# Nanobody mutations against a DsrE family protein

The target is a DsrE family protein from Pseudomonadota.

Target sequence: MANIFMKSSWGSDDPTRAAMVFGHGNALARAGHSIRIFLVGEAAPLAIEAVRASLFPVGWPSLAEQWRECVALGVDILVCDACRQARGVTPESIKDSGARIGTPADFVAGVEWSDKIVAE

Starting nanobody, numbered sequentially along its chain: QVQLVESGGGMVQPGGSLRLSCAASGFDFDILALSWVRRAPGKGPEWVSDIIVKLDKTWYADSVKGRFTISRDNAKNTLYLQMNSLKPEDTALYYCARLTREDGRIRHHWGQGTQVTVSS

Co-folded model of the target and the binder:
Amino acid sequence: MANIFMKSSWGSDDPTRAAMVFGHGNALARAGHSIRIFLVGEAAPLAIEAVRASLFPVGWPSLAEQWRECVALGVDILVCDACRQARGVTPESIKDSGARIGTPADFVAGVEWSDKIVAE
Amino acid sequence: QVQLVESGGGMVQPGGSLRLSCAASGFDFDILALSWVRRAPGKGPEWVSDIIVKLDKTWYADSVKGRFTISRDNAKNTLYLQMNSLKPEDTALYYCARLTREDGRIRHHWGQGTQVTVSS
Repeated sequence: MANIFMKSSWGSDDPTRAAMVFGHGNALARAGHSIRIFLVGEAAPLAIEAVRASLFPVGWPSLAEQWRECVALGVDILVCDACRQARGVTPESIKDSGARIGTPADFVAGVEWSDKIVAE
Repeated sequence: QVQLVESGGGMVQPGGSLRLSCAASGFDFDILALSWVRRAPGKGPEWVSDIIVKLDKTWYADSVKGRFTISRDNAKNTLYLQMNSLKPEDTALYYCARLTREDGRIRHHWGQGTQVTVSS
């Protein structure tokens, strides 16, 4: 079992890459690892249900399905506070998604907590 | 020995209602999620609804949102699905499922299903 910190900046700009961090996070959580996913930039709007429902990766399960599995498995999803504010993503949307707001201090804490880092 | 047993299925006219039950026994593990999944004739499984235990959060597929309500009675170890305004498209074998953490490993447990038929 390892602590794994994952980072992604992909969203509507690349639906397949946007889904990869969740698909890989799910696989790692099923293997018994503790997973934190930190979403930055264009990944921040993924906290909006309508955005997740609209993104269909090539050859991967829907983004909405993969997000639901992450939350059910206890994967800790953080959404960059500055990035979400700049894109109009509300705290209510983030809470409703099962994620939480992350600050630069949370990013540092995630890196220091981790045994391994995976970036998408 | 873990067991999930669905009941409450049957034949109903369009616009009707049914309440499905899923009785659980033998679960001496952390329960992460409780789910309903359906399989229409000749089709693959379709997720219907979840309860995420840690967050006490419910989610619904778009196709059933506003018509179906998932709930549970922890004292009776029973999961429910209230299905209102039923449509022919809801005809399927309905399964309950549990996602568990057992000795650090993630397991899925499924019932055998209960048939719901919506026809004139």

All structures and binding effects described here are computed, not measured.

## Round 1: L99V and G104A

Together, the CDR3 mutations L99V and G104A are predicted to impair binding. Binder L99 rests against the target's helical A72 and L73, while G104 grazes target G32. The variant cannot be placed reliably. Valine may lack reach, or alanine may restrict the loop, but the pair does not separate these effects. The starting sequence remains the working design.

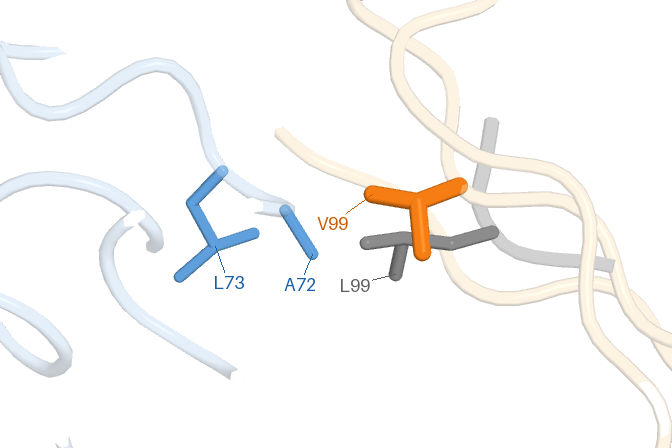
L99V beside target A72 and L73, with the old side chain gray, the new one orange and target residues blue. In every panel, a dashed line is a polar contact in that particular model; the discussion ignores those that don't recur across predictions.

## Round 2: I106V

With I106V in CDR3, predicted affinity rises. Valine is one carbon smaller but lies against the same target residues, R30 and L73. Elsewhere, binder R101 gains a hydrogen bond to the backbone of target A29, perhaps because the loop settles differently. This variant becomes the working design.

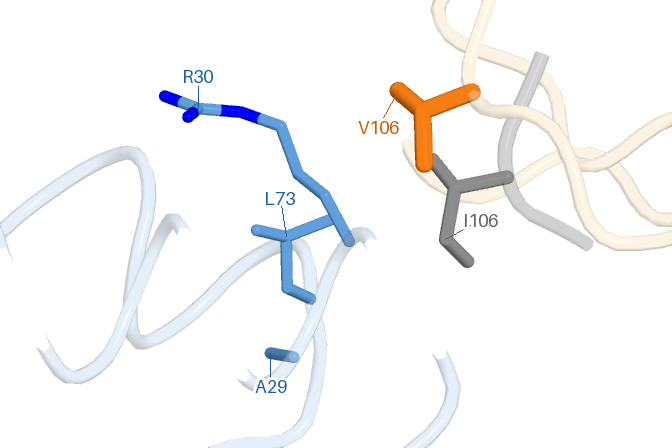
I106V with target A29, R30 and L73.

## Round 3: L32S

L32S in CDR1 brings a large predicted loss and is dropped. Leucine only brushes target A72 and L73, yet with serine there is no dependable model of the complex. A small polar side chain probably covers this nonpolar patch poorly.

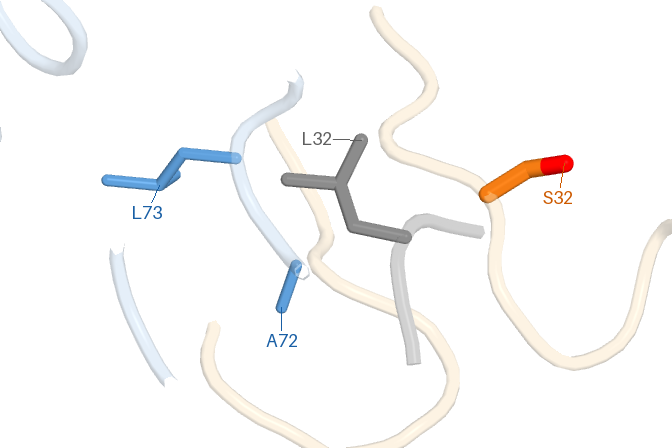
L32S near target A72 and L73.

## Round 4: L55T

The CDR2 mutation L55T is predicted to be very harmful and is also set aside. Leucine lightly touches target V71 and G98, and the threonine variant's position on the target is uncertain. Shorter and more polar, threonine may fail to span the space between the target's helix and loop.

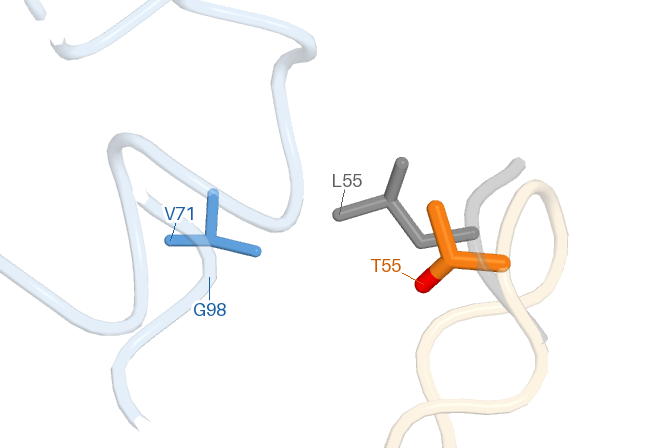
L55T near target V71 and G98.

## Round 5: I52Y and W59Y

A variant with I52Y and W59Y, both in CDR2, underperforms severely in silico. Binder I52 sits on target V71 and A72. Binder W59 covers target R68, V71 and S97 and hydrogen-bonds to the backbone of D96. No reliable arrangement emerges with the two tyrosines. Crowding at 52 and loss of the broad indole ring at 59 are both plausible causes. Neither mutation is kept.

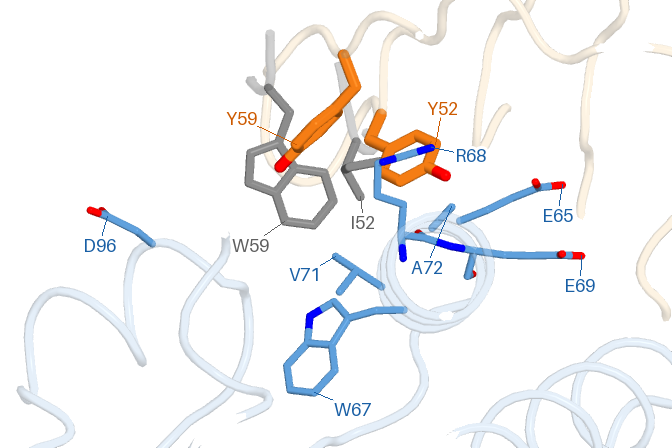
I52Y and W59Y among target residues including R68, V71, A72 and D96.

## Round 6: K54R and H108Y

K54R in CDR2 and H108Y in CDR3 are jointly predicted to improve binding. Lysine had no consistent partner, whereas R54 lies against target G74 and hydrogen-bonds to the backbone of V71. Arginine's guanidinium group suits the exposed carbonyls near a helix end.

Neither histidine nor tyrosine at 108 makes a lasting contact here, and binder R101 loses its bond to target A29. The contacts suggest a role for R54, but neither mutation is tested alone. Both enter the working design.

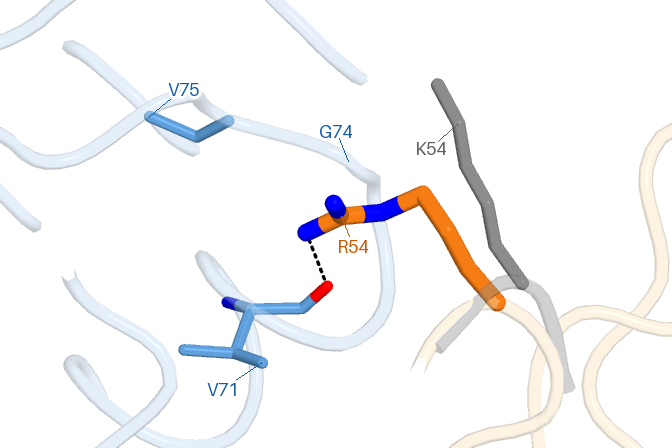
K54R with target V71, G74 and V75.

## Round 7: V53L and R105I

Pairing V53L in CDR2 with R105I in CDR3 leaves predicted affinity about the same. Neither position engages the target consistently before or after, which may explain the tolerance. The working design keeps V53 and R105.

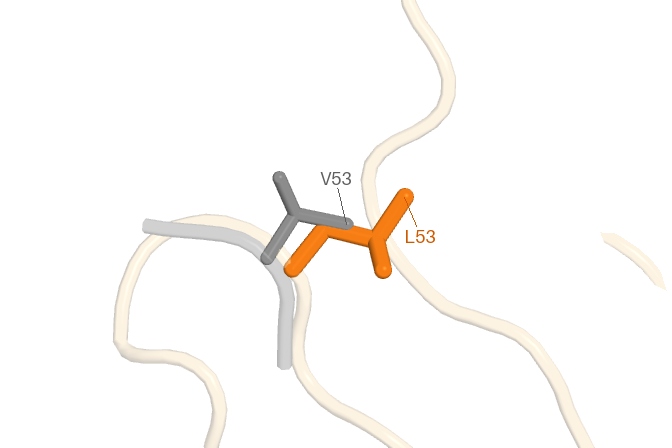
V53L, with no target residue close enough to draw.

## Round 8: D50N and I52W

The CDR2 mutations D50N and I52W give a large predicted loss and are discarded. Binder D50 skims target R68, and I52 fits against target V71 and A72. The variant has no trustworthy placement. Asparagine removes a negative charge near an arginine, while tryptophan adds considerable bulk against the helix, and either could be responsible.

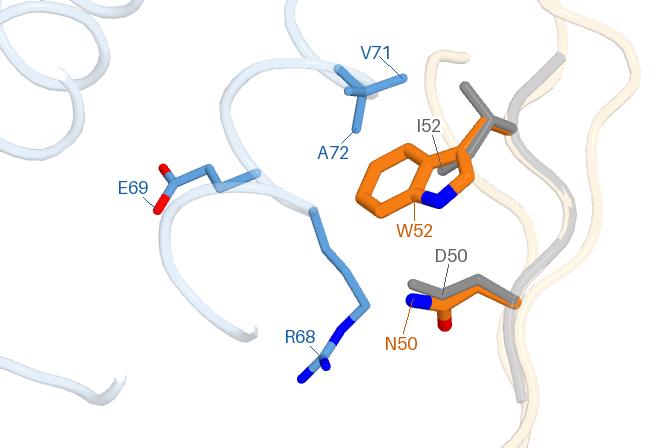
I52W and D50N laid onto the earlier design's pose, with target R68, E69, V71 and A72.

## Round 9: I52H and K57I

With I52H and K57I in CDR2, predicted affinity falls sharply. Histidine keeps the contacts with target V71 and A72, reaches R68 and hydrogen-bonds to the backbone of A72. Binder K57 lay against target D96 and bonded to its backbone, whereas isoleucine only grazes target K95 and G98. Binder R54 also loses its bond to target V71.

Burying a polar ring may cost more than its new bond repays, although the effect of K57I cannot be separated. The working design stands.

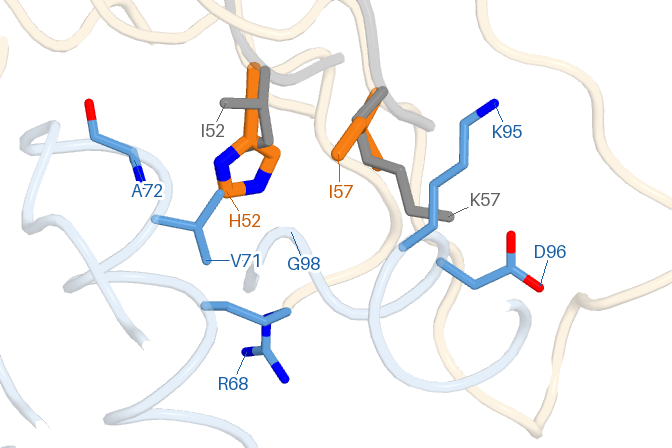
I52H and K57I with target R68, V71, A72, K95, D96 and G98.

## Round 10: L32H

L32H in CDR1 is predicted to impair binding greatly and is not kept. Like leucine, histidine just reaches target A72 and L73. Some shifts elsewhere look favorable: binder D50 and K57 form salt bridges with target R68 and D96, respectively, and binder D62 is no longer near the like-charged target E49. However, binder R54 loses its bond to target V71, and K57 no longer packs against D96.

These mixed changes do not clearly explain the result. Taken with L32S, it suggests that position 32 needs a nonpolar side chain.

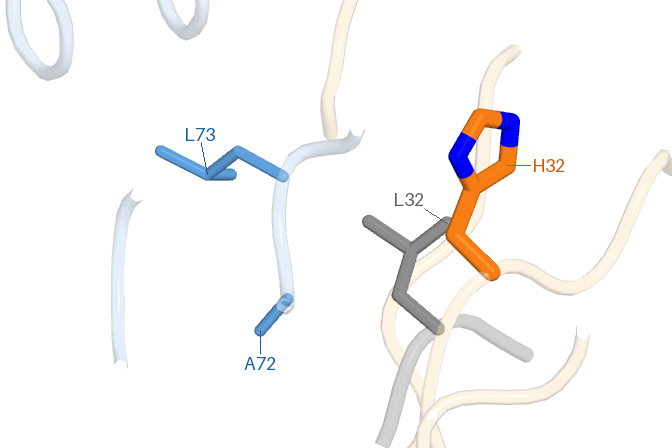
L32H beside target A72 and L73.

## Round 11: V106I

The CDR3 reversal V106I is predicted to be harmless, with no clear gain. Both side chains meet target R30 and L73, and binder Y108 now hydrogen-bonds to R30. Valine's advantage in round 2 therefore seems to depend on the surrounding sequence, which has since changed at 54 and 108. V106 stays.

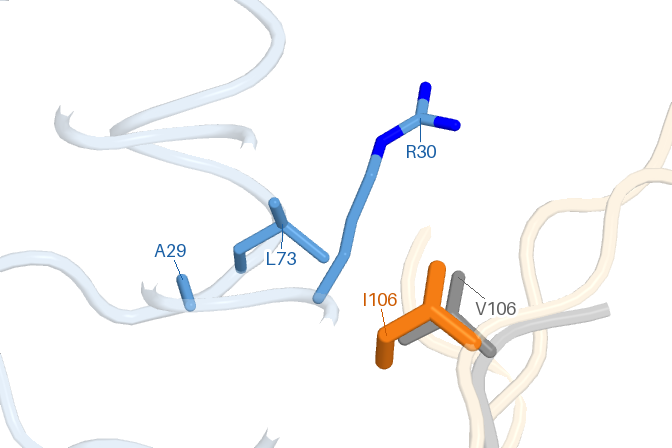
V106I with target A29, R30 and L73.

## Round 12: V106D

At the same position, V106D causes a steep predicted loss and is rejected. Valine's contacts with target R30 and L73 give way to a complex that cannot be modelled with confidence. Aspartate might seem a natural partner for arginine, but this site probably rewards nonpolar contact with the leucine and with arginine's carbon chain.

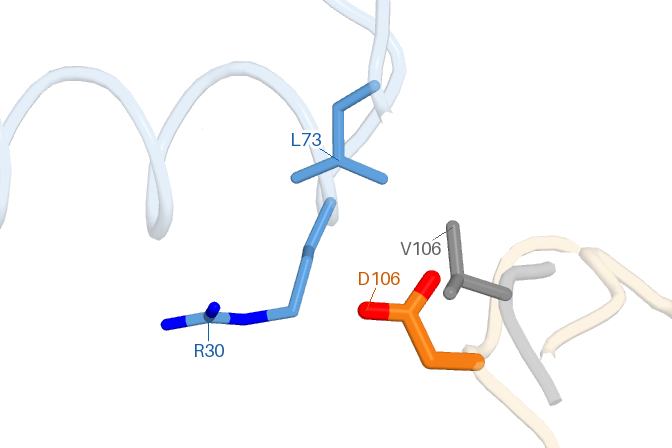
V106D laid onto the earlier design's pose, with target R30 and L73.

## Round 13: D56N

D56N in CDR2 performs about as well in silico as the working design, which is retained. Neither residue has a persistent target contact, so the charge here appears to matter little.

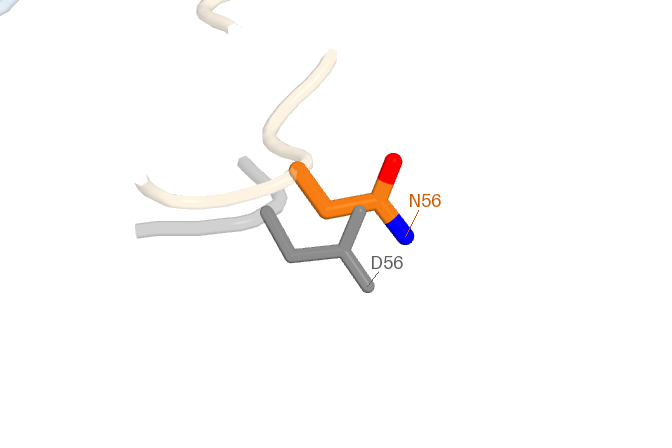
D56N, with no target residue near enough to show.

## Round 14: R101L

R101L in CDR3 is predicted to be very harmful. Arginine makes only glancing contact with target A29, G32 and L73, yet the leucine variant finds no convincing placement. Such light contacts do not account for so large an effect, and a role in shaping the loop is possible. R101 is kept.

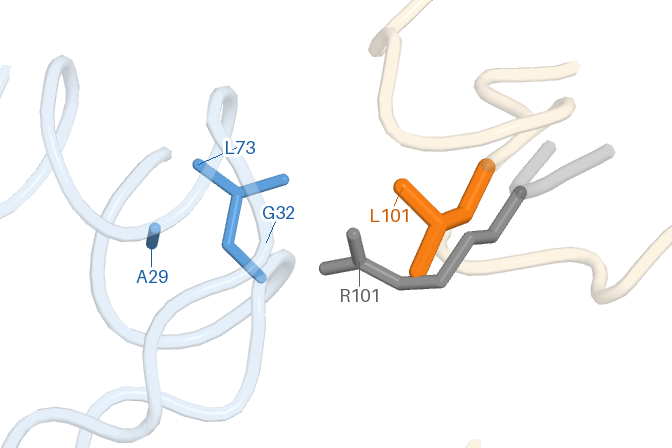
R101L laid onto the earlier design's pose, with target A29, G32 and L73.

## Round 15: K57L

K57L in CDR2 yields a predicted gain and joins the working design. Lysine's packing and backbone hydrogen bond at target D96 are replaced by light contact with D96, S97 and G98. The contacts alone do not explain the gain, though leucine may be less costly to shield from water than lysine. The similar isoleucine in round 9 came with I52H, so that loss does not show that nonpolar residues are unsuitable here.

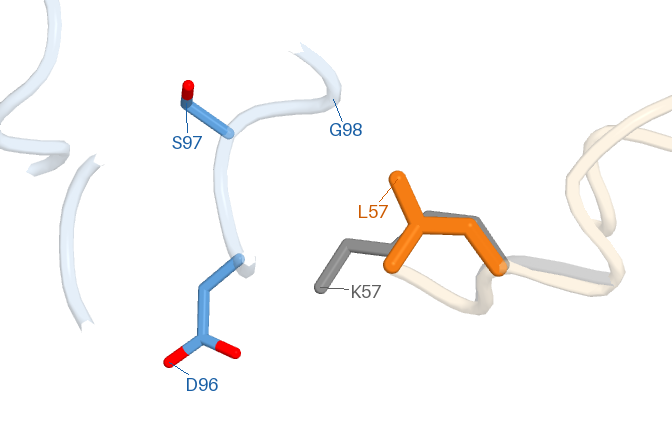
K57L beside target D96, S97 and G98.

## Round 16: R101G

The CDR3 variant R101G underperforms by a wide margin in silico and is dropped. Glycine gives up arginine's faint contacts with target A29, G32 and L73. Binder R54 gains a hydrogen bond to the backbone of target V75, and binder L99 settles against target A72 and L73, but these do not compensate. As with R101L, arginine seems to contribute more than its contacts reveal.

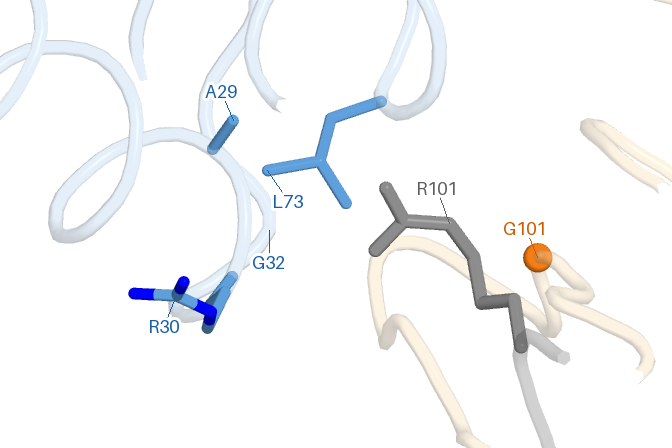
R101G with target A29, R30, G32 and L73.

## Round 17: Y108D

With Y108D in CDR3, predicted affinity falls steeply. Tyrosine brushes target R30 and E69, whereas aspartate holds no regular contact and the nanobody docks differently. Losing the ring or bringing a negative charge near E69 may disfavor the earlier arrangement. The working design keeps Y108.

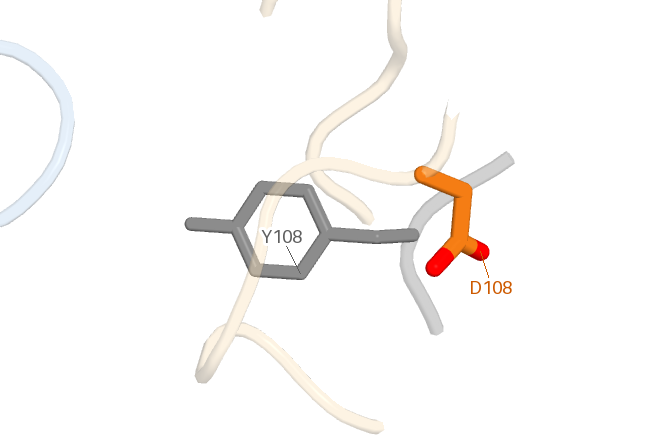
Y108D with the old binder laid onto the new pose and no target residue close enough to draw.

## Round 18: R54F

R54F in CDR2 is predicted to impair binding severely and is not adopted. Both side chains lie against target G74, and arginine's earlier hydrogen bond to target V71 is absent from the working design's model, so the contacts leave the loss unexplained. A flexible, polar side chain may suit this loop better than a rigid nonpolar ring.

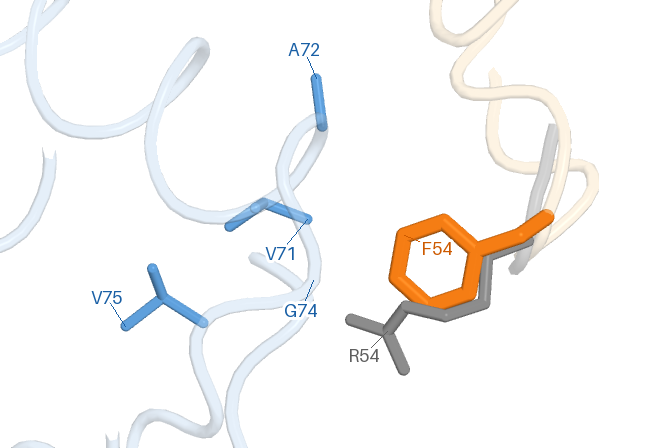
R54F with target V71, A72, G74 and V75.

## The resulting design

The best design overall is that of round 15, carrying K54R, K57L, I106V and H108Y. It far outperforms the starting nanobody in silico, and its interface is predicted with moderate confidence.

Final sequence: QVQLVESGGGMVQPGGSLRLSCAASGFDFDILALSWVRRAPGKGPEWVSDIIVRLDLTWYADSVKGRFTISRDNAKNTLYLQMNSLKPEDTALYYCARLTREDGRVRYHWGQGTQVTVSS

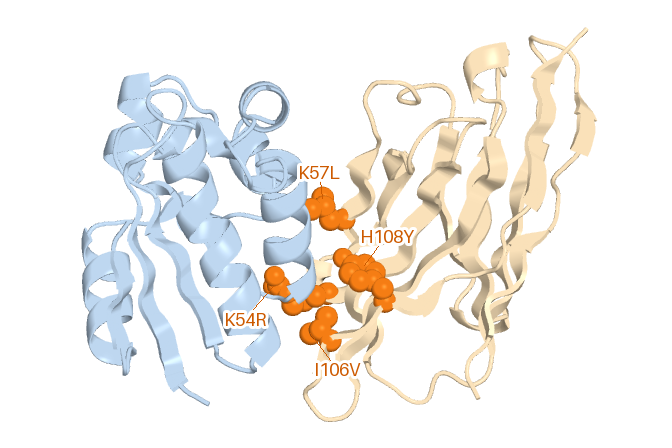
The whole final complex, with the target pale blue, the binder pale orange and side chains that differ from the start as orange spheres.

## What this target wants from a binder

The predictions favor nonpolar cover for the target's helical V71, A72 and L73, supplied by binder L32, I52 and V106. Isoleucine serves about as well at 106 once R54 and Y108 are present. Binder W59 spreads its ring across target R68, V71 and S97 and bonds to the D96 backbone. In the binder's framework, W47 meets target R68 and K65 forms a salt bridge with target E49, although binder D62 puts a like charge nearby. These framework positions are untested.

Near target G98, the predictions favor leucine at binder positions 55 and 57. They also favor arginine at 54 and 101, and tyrosine over aspartate at 108. Positions 53, 56 and 105 tolerate the mutations tried.

The changes to avoid, on these predictions, are polar residues at 32 or 55, aspartate at 106 or 108, phenylalanine at 54, and leucine or glycine at 101. Rings at 52 and the shortening of L99 are also suspect, though they appear only in paired mutations. A lightly touching side chain can matter greatly, and an added hydrogen bond or salt bridge does not guarantee higher predicted affinity.